Interviewer: The target is a SnoaL-like domain-containing protein from Nocardiopsis: MGYPAERQRDLTVSALASTIGREHIRLSYEYLNRRDVEGYASLVDPVARFRGPGPRLARGPQAAAELLIGLLPETSTHTLHRIVIEDDQAAVSGTLTTADSTGHDFVDFFSISDHGLLLSWRRFLSA

The starting nanobody, numbered sequentially along its chain, is: EVQLQASGGGFVQPGGSLRLSCAASGATFSNYITGWFRQAPGKEREFVSAIDSGHPERHYYADSVKGRFTISRDNSKNTVYLQMNSLRAEDTATYYCAWIDRRRLSEKNAYWGQGTQVTVSS

Predicted complex (target, then binder):
């Protein structure tokens, strides 16, 4: 006698999505360092909301990429120290080094969509 | 309808190599991911590796295979390869490829191919 179909655990696709999200977060900083607007936008979810300083809110891939790249000091470079991911939330710590070799520590928070794309972003900088 | 054919499995000794192929036909999606998954008897299916069709420089690997397996794509043949080096007994499994809509990473949006058996044994 058969029994009704059980819900299939989505653990396999969940591991894929988590792996994709982690790599997309890492890759996003490579695109920022290169000022590659198109590359960055390709990592951002169509319904993303990125929160900049003050009242700035970017909606969608192109606006998010332009916001983040526009915030960067010229000739600055990100170096990542740690990426922590739990479910669909991530925290990244690192250092933003400017042209005078000054380092500014940051923590970025992301949320990640079911498709491994970046849904939200907010940066916290040391004073 | 998309049809996926995984091939290239076989028997190999520990430390050996195999190259799996996943060929797609029937339809073309501009925003999909080709993924490799494997399932050993009595175990759950697990993720192995994936490559993004729109950004083939984006390669994804499970920790258990990183450094030993390499995924690649031949755009001219709509075929994805998984080069498996330094094979271990733990890699023994049926390997499946899947074509997953990048915008909806769930099993209901995946097209699964038939599996190919990889056996690593002395």
């Amino acid at each position: 006698m058969g029994y009704p179909a059980e819900r299939q655990r989505d653990l396999t696709v969940s591991a894929l999505a988590s792996t994709i999200g982690r790599e997309h977060i890492r890759l996003s900083y490579e695109y920022l360092n290169r000022r590659d607007v198109e590359g960055y936008a390709s990592l951002v979810d169509p319904v993303a909301r990125f929160r900049g300083p003050g009242p700035r809110l970017a909606r969608g891939p192109q606006a998010a990429a332009e916001l983040l790249i526009g915030l960067l000091p010229e000739t600055s470079t990100h170096t990542l120290h740690r990426i922590v991911i739990e479910d669909d939330q991530a925290a990244v710590s690192g250092t933003l080094t400017t042209a005078d070799s000054t380092g500014h520590d940051f923590v970025d928070f992301f949320s990640i969509s079911d498709h491994g794309l970046l849904l939200s972003w907010r940066r916290f900088l040391s004073a | 309808e998309v049809q996926l054919q995984a091939s290239g499995g076989g028997f190999v000794q520990p430390g050996g190599s195999l190259r799996l192929s996943c060929a797609a036909s029937g339809a073309t999606f501009s925003n999909y991911i080709t993924g490799w998954f494997r399932q050993a008897p009595g175990k759950e299916r697990e993720f192995v590796s994936a490559i993004d069709s729109g950004h083939p420089e984006r390669h994804y690997y499970a920790d258990s295979v990183k450094g030993r397996f390499t995924i690649s794509r031949d755009n001219s043949k709509n075929t994805v390869y998984l080069q498996m080096n330094s094979l271990r007994a733990e890699d023994t499994a049926t390997y499946y490829c899947a074509w997953i809509d990048r915008r909806r990473l769930s099993e209901k949006n995946a097209y699964w191919g038939q599996g190919t058996q990889v056996t690593v044994s002395s």

Designer: Every structure here is modelled, and every judgement about binding is a prediction from those models rather than a measurement.

Interviewer: The binder's S106, in CDR3, grazes the target's V13. Is there any binding benefit from S106H?

Designer: No predicted benefit, and no harm. Histidine also just grazes V13, so the larger side chain seems to add little. The starting design stays.

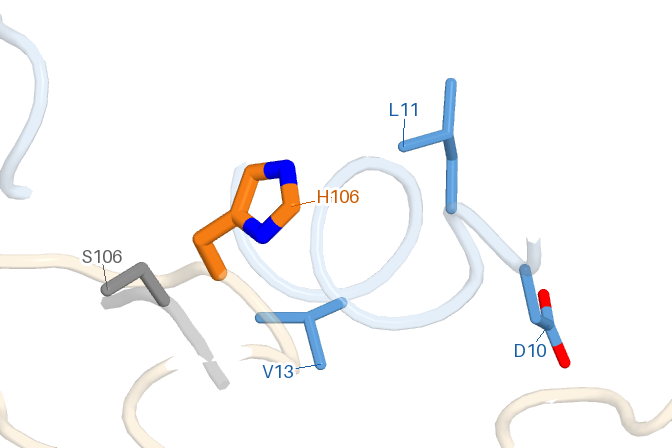
S106H near the target's D10, L11 and V13, with the old side chain gray, the new one orange and target residues blue. The close-ups each come from a single predicted structure, whose polar contacts are dashed; the discussion ignores those that don't recur across predictions.

Interviewer: In CDR1, I33 makes only slight contact with the target's I20. What verdict would you give I33Y?

Designer: Favourable; predicted binding goes up. Tyrosine packs against I20, probably because its ring reaches a hydrophobic helix surface that isoleucine only brushes. This becomes the best design so far.

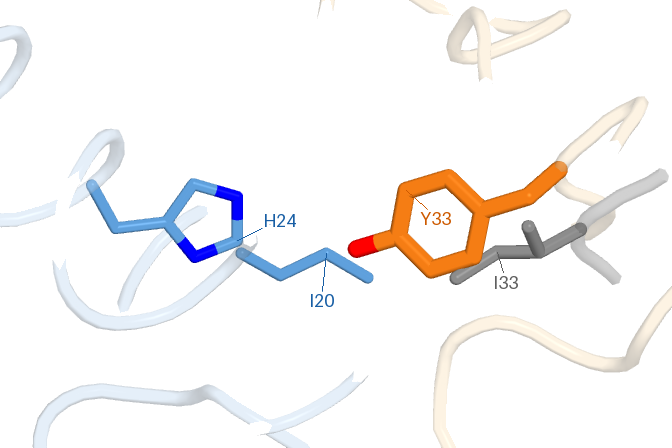
I33Y with the target's I20 and H24.

Interviewer: I100, in CDR3, lightly touches the target's L16. True or false: I100P would cost the binder some binding.

Designer: True, and the predicted loss is large. Proline makes no steady contact, the binder shifts, and its framework F37 comes off the target's T12. Proline restricts the backbone and lacks an amide hydrogen, so it may distort the base of CDR3.

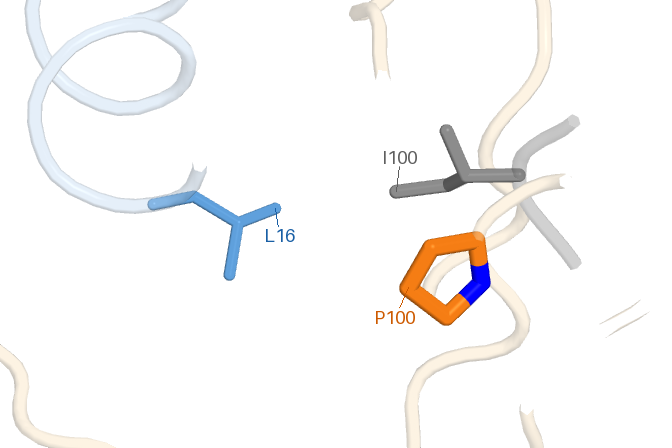
I100P with the target's L16.

Interviewer: H55, in CDR2, rests against the target's S42. What happens to binding in the H55L variant?

Designer: It is predicted to go down. Leucine finds no steady partner, and the binder moves. Its K66 gains a salt bridge to the target's E23 and its Q114 meets Y3, but its R58 stops packing on L27 and Y31. A purely hydrophobic side chain may suit this polar spot poorly.

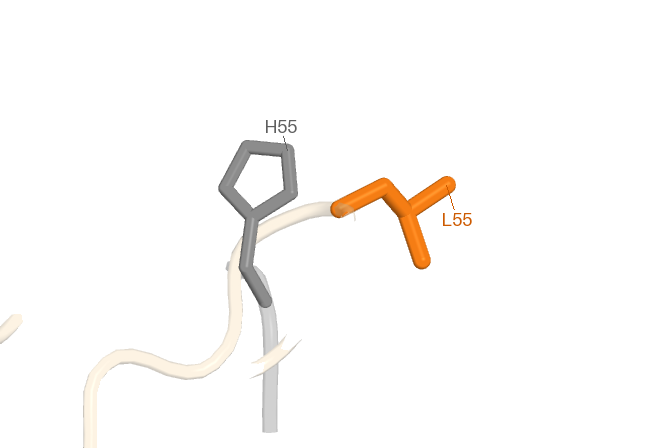
H55L, with the old binder laid onto the new pose and no target residue close enough to draw.

Interviewer: Our Y33 packs on the target's I20. Does Y33S weaken or strengthen the grip?

Designer: It weakens the predicted grip greatly, and the model cannot place the binder with confidence. Serine keeps a hydroxyl but loses the ring, which suggests that the packing surface matters.

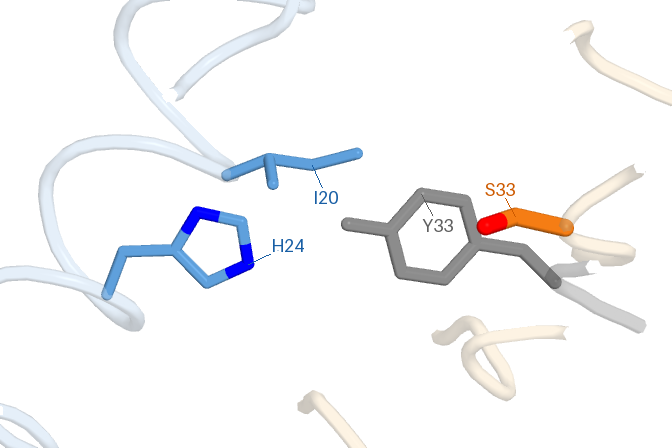
Y33S with the target's I20 and H24.

Interviewer: At that same contact with I20, does Y33G improve recognition of the target?

Designer: No, predicted recognition is far worse, again with no reliable binding arrangement. Glycine offers no side chain to cover I20 and may also loosen the loop. Tyrosine stays.

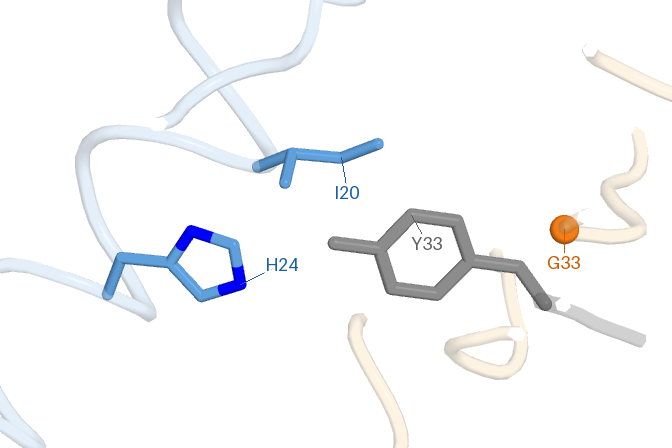
Y33G with the target's I20 and H24.

Interviewer: L105, in CDR3, packs on the target's V13, L16, A17 and H115, and makes a backbone hydrogen bond to H115. Any benefit from L105Q?

Designer: None is predicted, but no harm either. The binder repositions, and glutamine hydrogen-bonds to the target's D45 instead. Our Y33 now packs on H24 and H115 and bonds to the H115 backbone, which may offset the lost leucine contacts. We keep leucine.

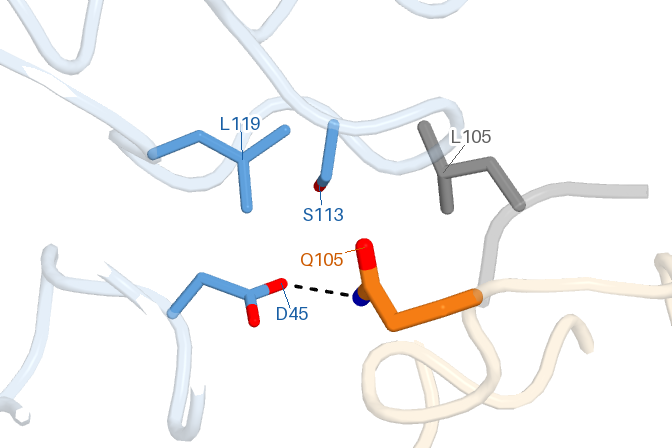
L105Q with the target's D45, S113 and L119, the old binder laid onto the new pose.

Interviewer: R58, in CDR2, packs on the target's L27, Y31 and L43, and hydrogen-bonds to Y31, S42 and the backbone of G39. Your verdict on R58N?

Designer: Favourable; computed binding rises. Asparagine keeps only the L27 packing and the Y31 bond, while our H55 gains a hydrogen bond to the target's E38. A short, neutral side chain may let CDR2 settle better, even though it touches less itself. With I33Y and R58N together, this is the best design so far.

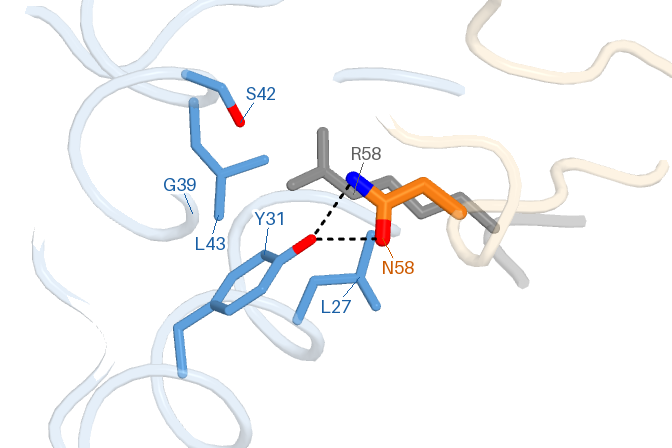
R58N with the target's L27, Y31, G39, S42 and L43.

Interviewer: In this design, S106 still just brushes the target's V13. True or false: S106H would now cost some binding.

Designer: True, a great deal is predicted to be lost. Histidine packs on the target's R9 and our K66 pairs with E23, while the bond from our H55 to E38 disappears. Those contacts don't clearly explain so large a drop. The same change was neutral in the starting design, so its effect appears to depend on the rest of the binder.

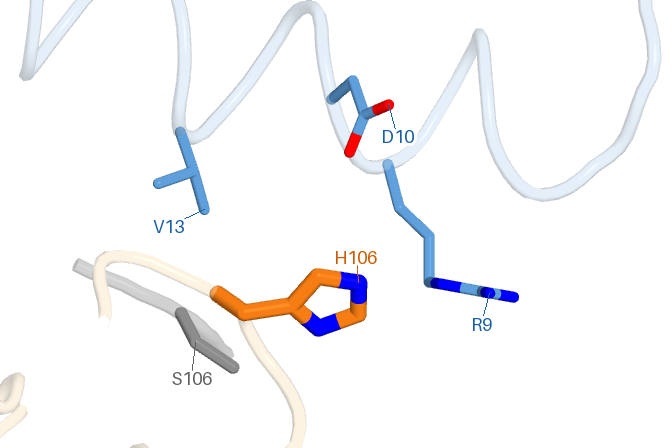
S106H with the target's R9, D10 and V13.

Interviewer: Our N58 sits against the target's L27 and bonds to Y31. What happens to binding with N58K?

Designer: The prediction falls sharply. Lysine reaches the target's L43 and the S42 backbone instead. Our R103 and E107 gain contacts with H115 and D10, but our H55 loses E38 and our R102 loses its bond to the S42 backbone. Both lysine and arginine trail asparagine, suggesting that a long, positive side chain fits less well here.

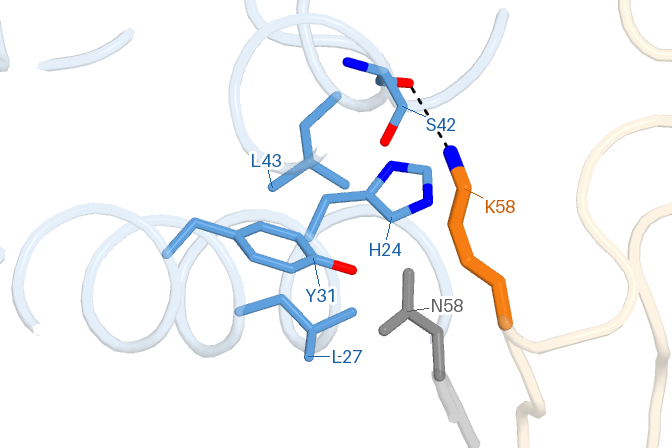
N58K with the target's H24, L27, Y31, S42 and L43.

Interviewer: N109, in CDR3, has no steady contact with the target. Does N109W weaken or strengthen the grip?

Designer: Neither; the modelled grip is essentially unchanged. Tryptophan finds no lasting contact either, though the binder shifts. Our E57 trades its bond to the target's Y31 for a salt bridge with R34, while coming near the like-charged D36. Our N58 gains a bond to S42, and our H55 loses E38. The gains and losses may cancel, and the change is not kept.

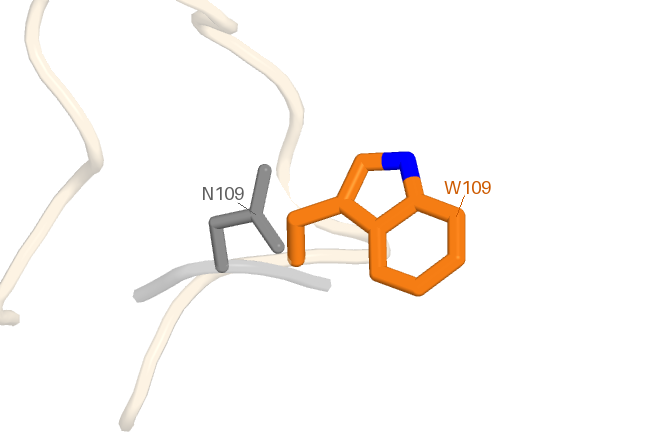
N109W, with no target residue close enough to draw.

Interviewer: Our H55 hydrogen-bonds to the target's E38 in the best design so far. Does H55S improve recognition?

Designer: No, it is predicted to be much worse. Serine only skims the target's S42, the binder moves, and our E57 loses Y31, although our E107 picks up D10. Since leucine also fell short, this position may need both histidine's reach and its polarity.

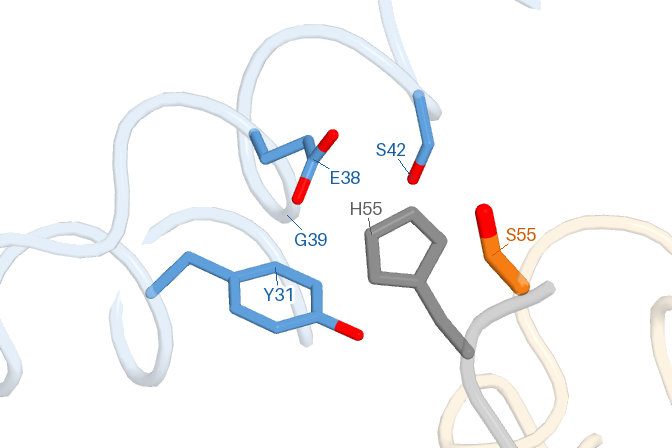
H55S with the target's Y31, E38, G39 and S42.

Interviewer: A50, in CDR2, is in faint contact with the target's L16. Any benefit from A50L?

Designer: None. It is a large predicted liability. Leucine packs on the target's I20, but the binder is displaced. Our F47 leaves L16 for E23, and our H55 and E57 lose their hydrogen bonds, despite new contacts from our Y33 to H24 and N58 to S42. There is probably too little room for leucine in the original arrangement.

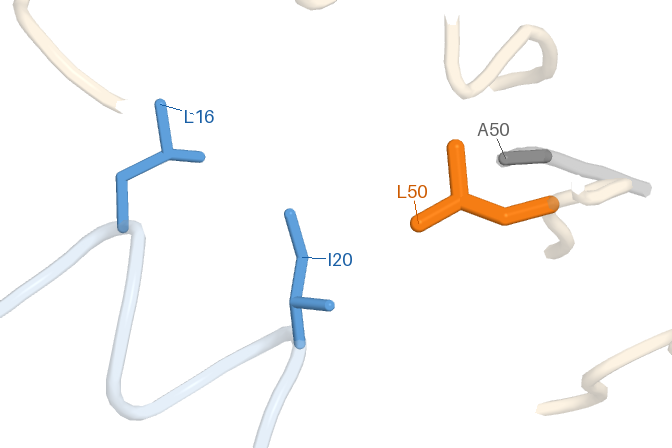
A50L with the target's L16 and I20.

Interviewer: Returning to our Y33 and its packing on the target's I20, how would you judge Y33W?

Designer: Unfavourable; predicted binding drops steeply. Tryptophan loses I20 and only brushes the target's H24, H115 and L117. Our N58 gains a bond to S42, but our H55 and E57 lose theirs to E38 and Y31. The larger ring seems unable to sit where tyrosine does, so bulk alone is not enough.

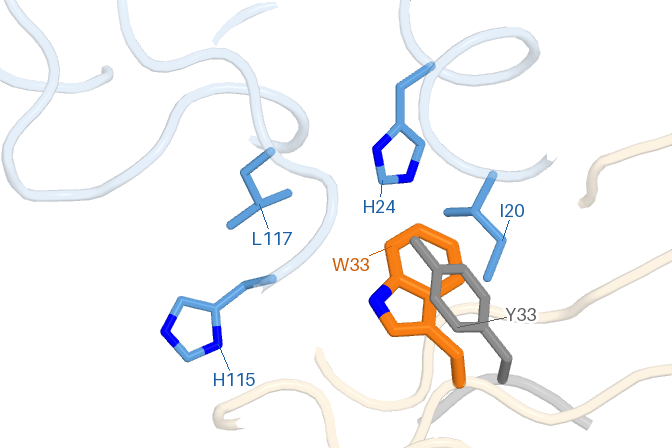
Y33W with the target's I20, H24, H115 and L117.

Interviewer: Our L105 now packs on the target's A17 and H115, with a backbone bond to H115. True or false: L105I would cost some binding.

Designer: False; predicted binding is retained. Isoleucine keeps those contacts and also packs on V13 and L16, with no clear gain. The two similar hydrophobic side chains seem interchangeable here, and leucine stays.

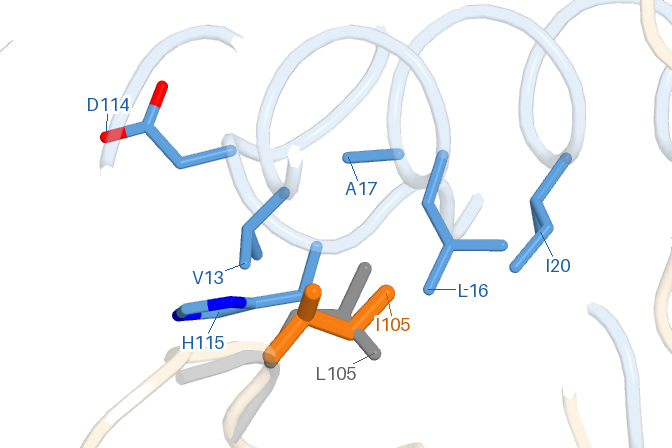
L105I with the target's V13, L16, A17, I20, D114 and H115.

Interviewer: Which design comes out best overall?

Designer: The one carrying I33Y and R58N. It is predicted to bind far better than the start, though its modelled interface is only moderately confident. Its sequence is: EVQLQASGGGFVQPGGSLRLSCAASGATFSNYYTGWFRQAPGKEREFVSAIDSGHPENHYYADSVKGRFTISRDNSKNTVYLQMNSLRAEDTATYYCAWIDRRRLSEKNAYWGQGTQVTVSS

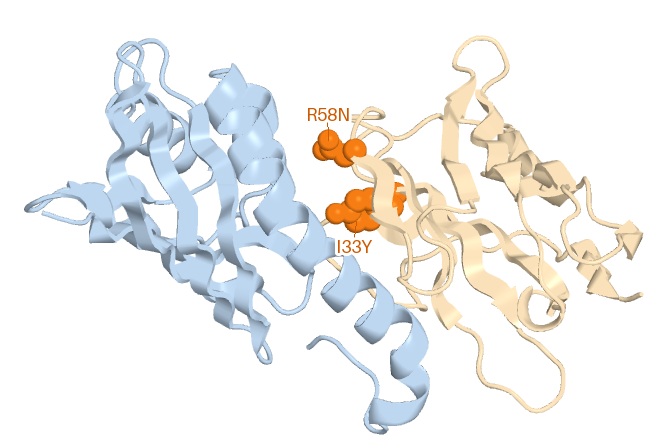
The whole final complex, with the target pale blue, the binder pale orange and side chains that differ from the start as orange spheres.

Interviewer: What does this target want from a binder?

Designer: The predictions favour hydrophobic and aromatic cover along the target's helical surface. The binder's F37 sits on T12, F47 on L16 and T19, I100 on L16, and Y33 on I20. Its Y60 spans I20, E23, H24 and L27. The framework residues among these were never varied, so their importance is inferred from contacts alone. Binder position 105, beside the target's A17 and H115, takes leucine or isoleucine, and even glutamine with a repositioned binder.

At the more polar patch, the predictions favour histidine at binder position 55, bonding to the target's E38, and asparagine at 58, joining our E57 in bonding to Y31. Backbone hydrogen bonds link our R45 to T12, R102 to S42 and L105 to H115.

They disfavour tiny or oversized residues at binder position 33, leucine at 50, leucine or serine at 55, long positive side chains at 58, proline at 100, and histidine at 106 once both kept changes are present. Overall, they favour side chains that fit their site over those that simply touch more of the target.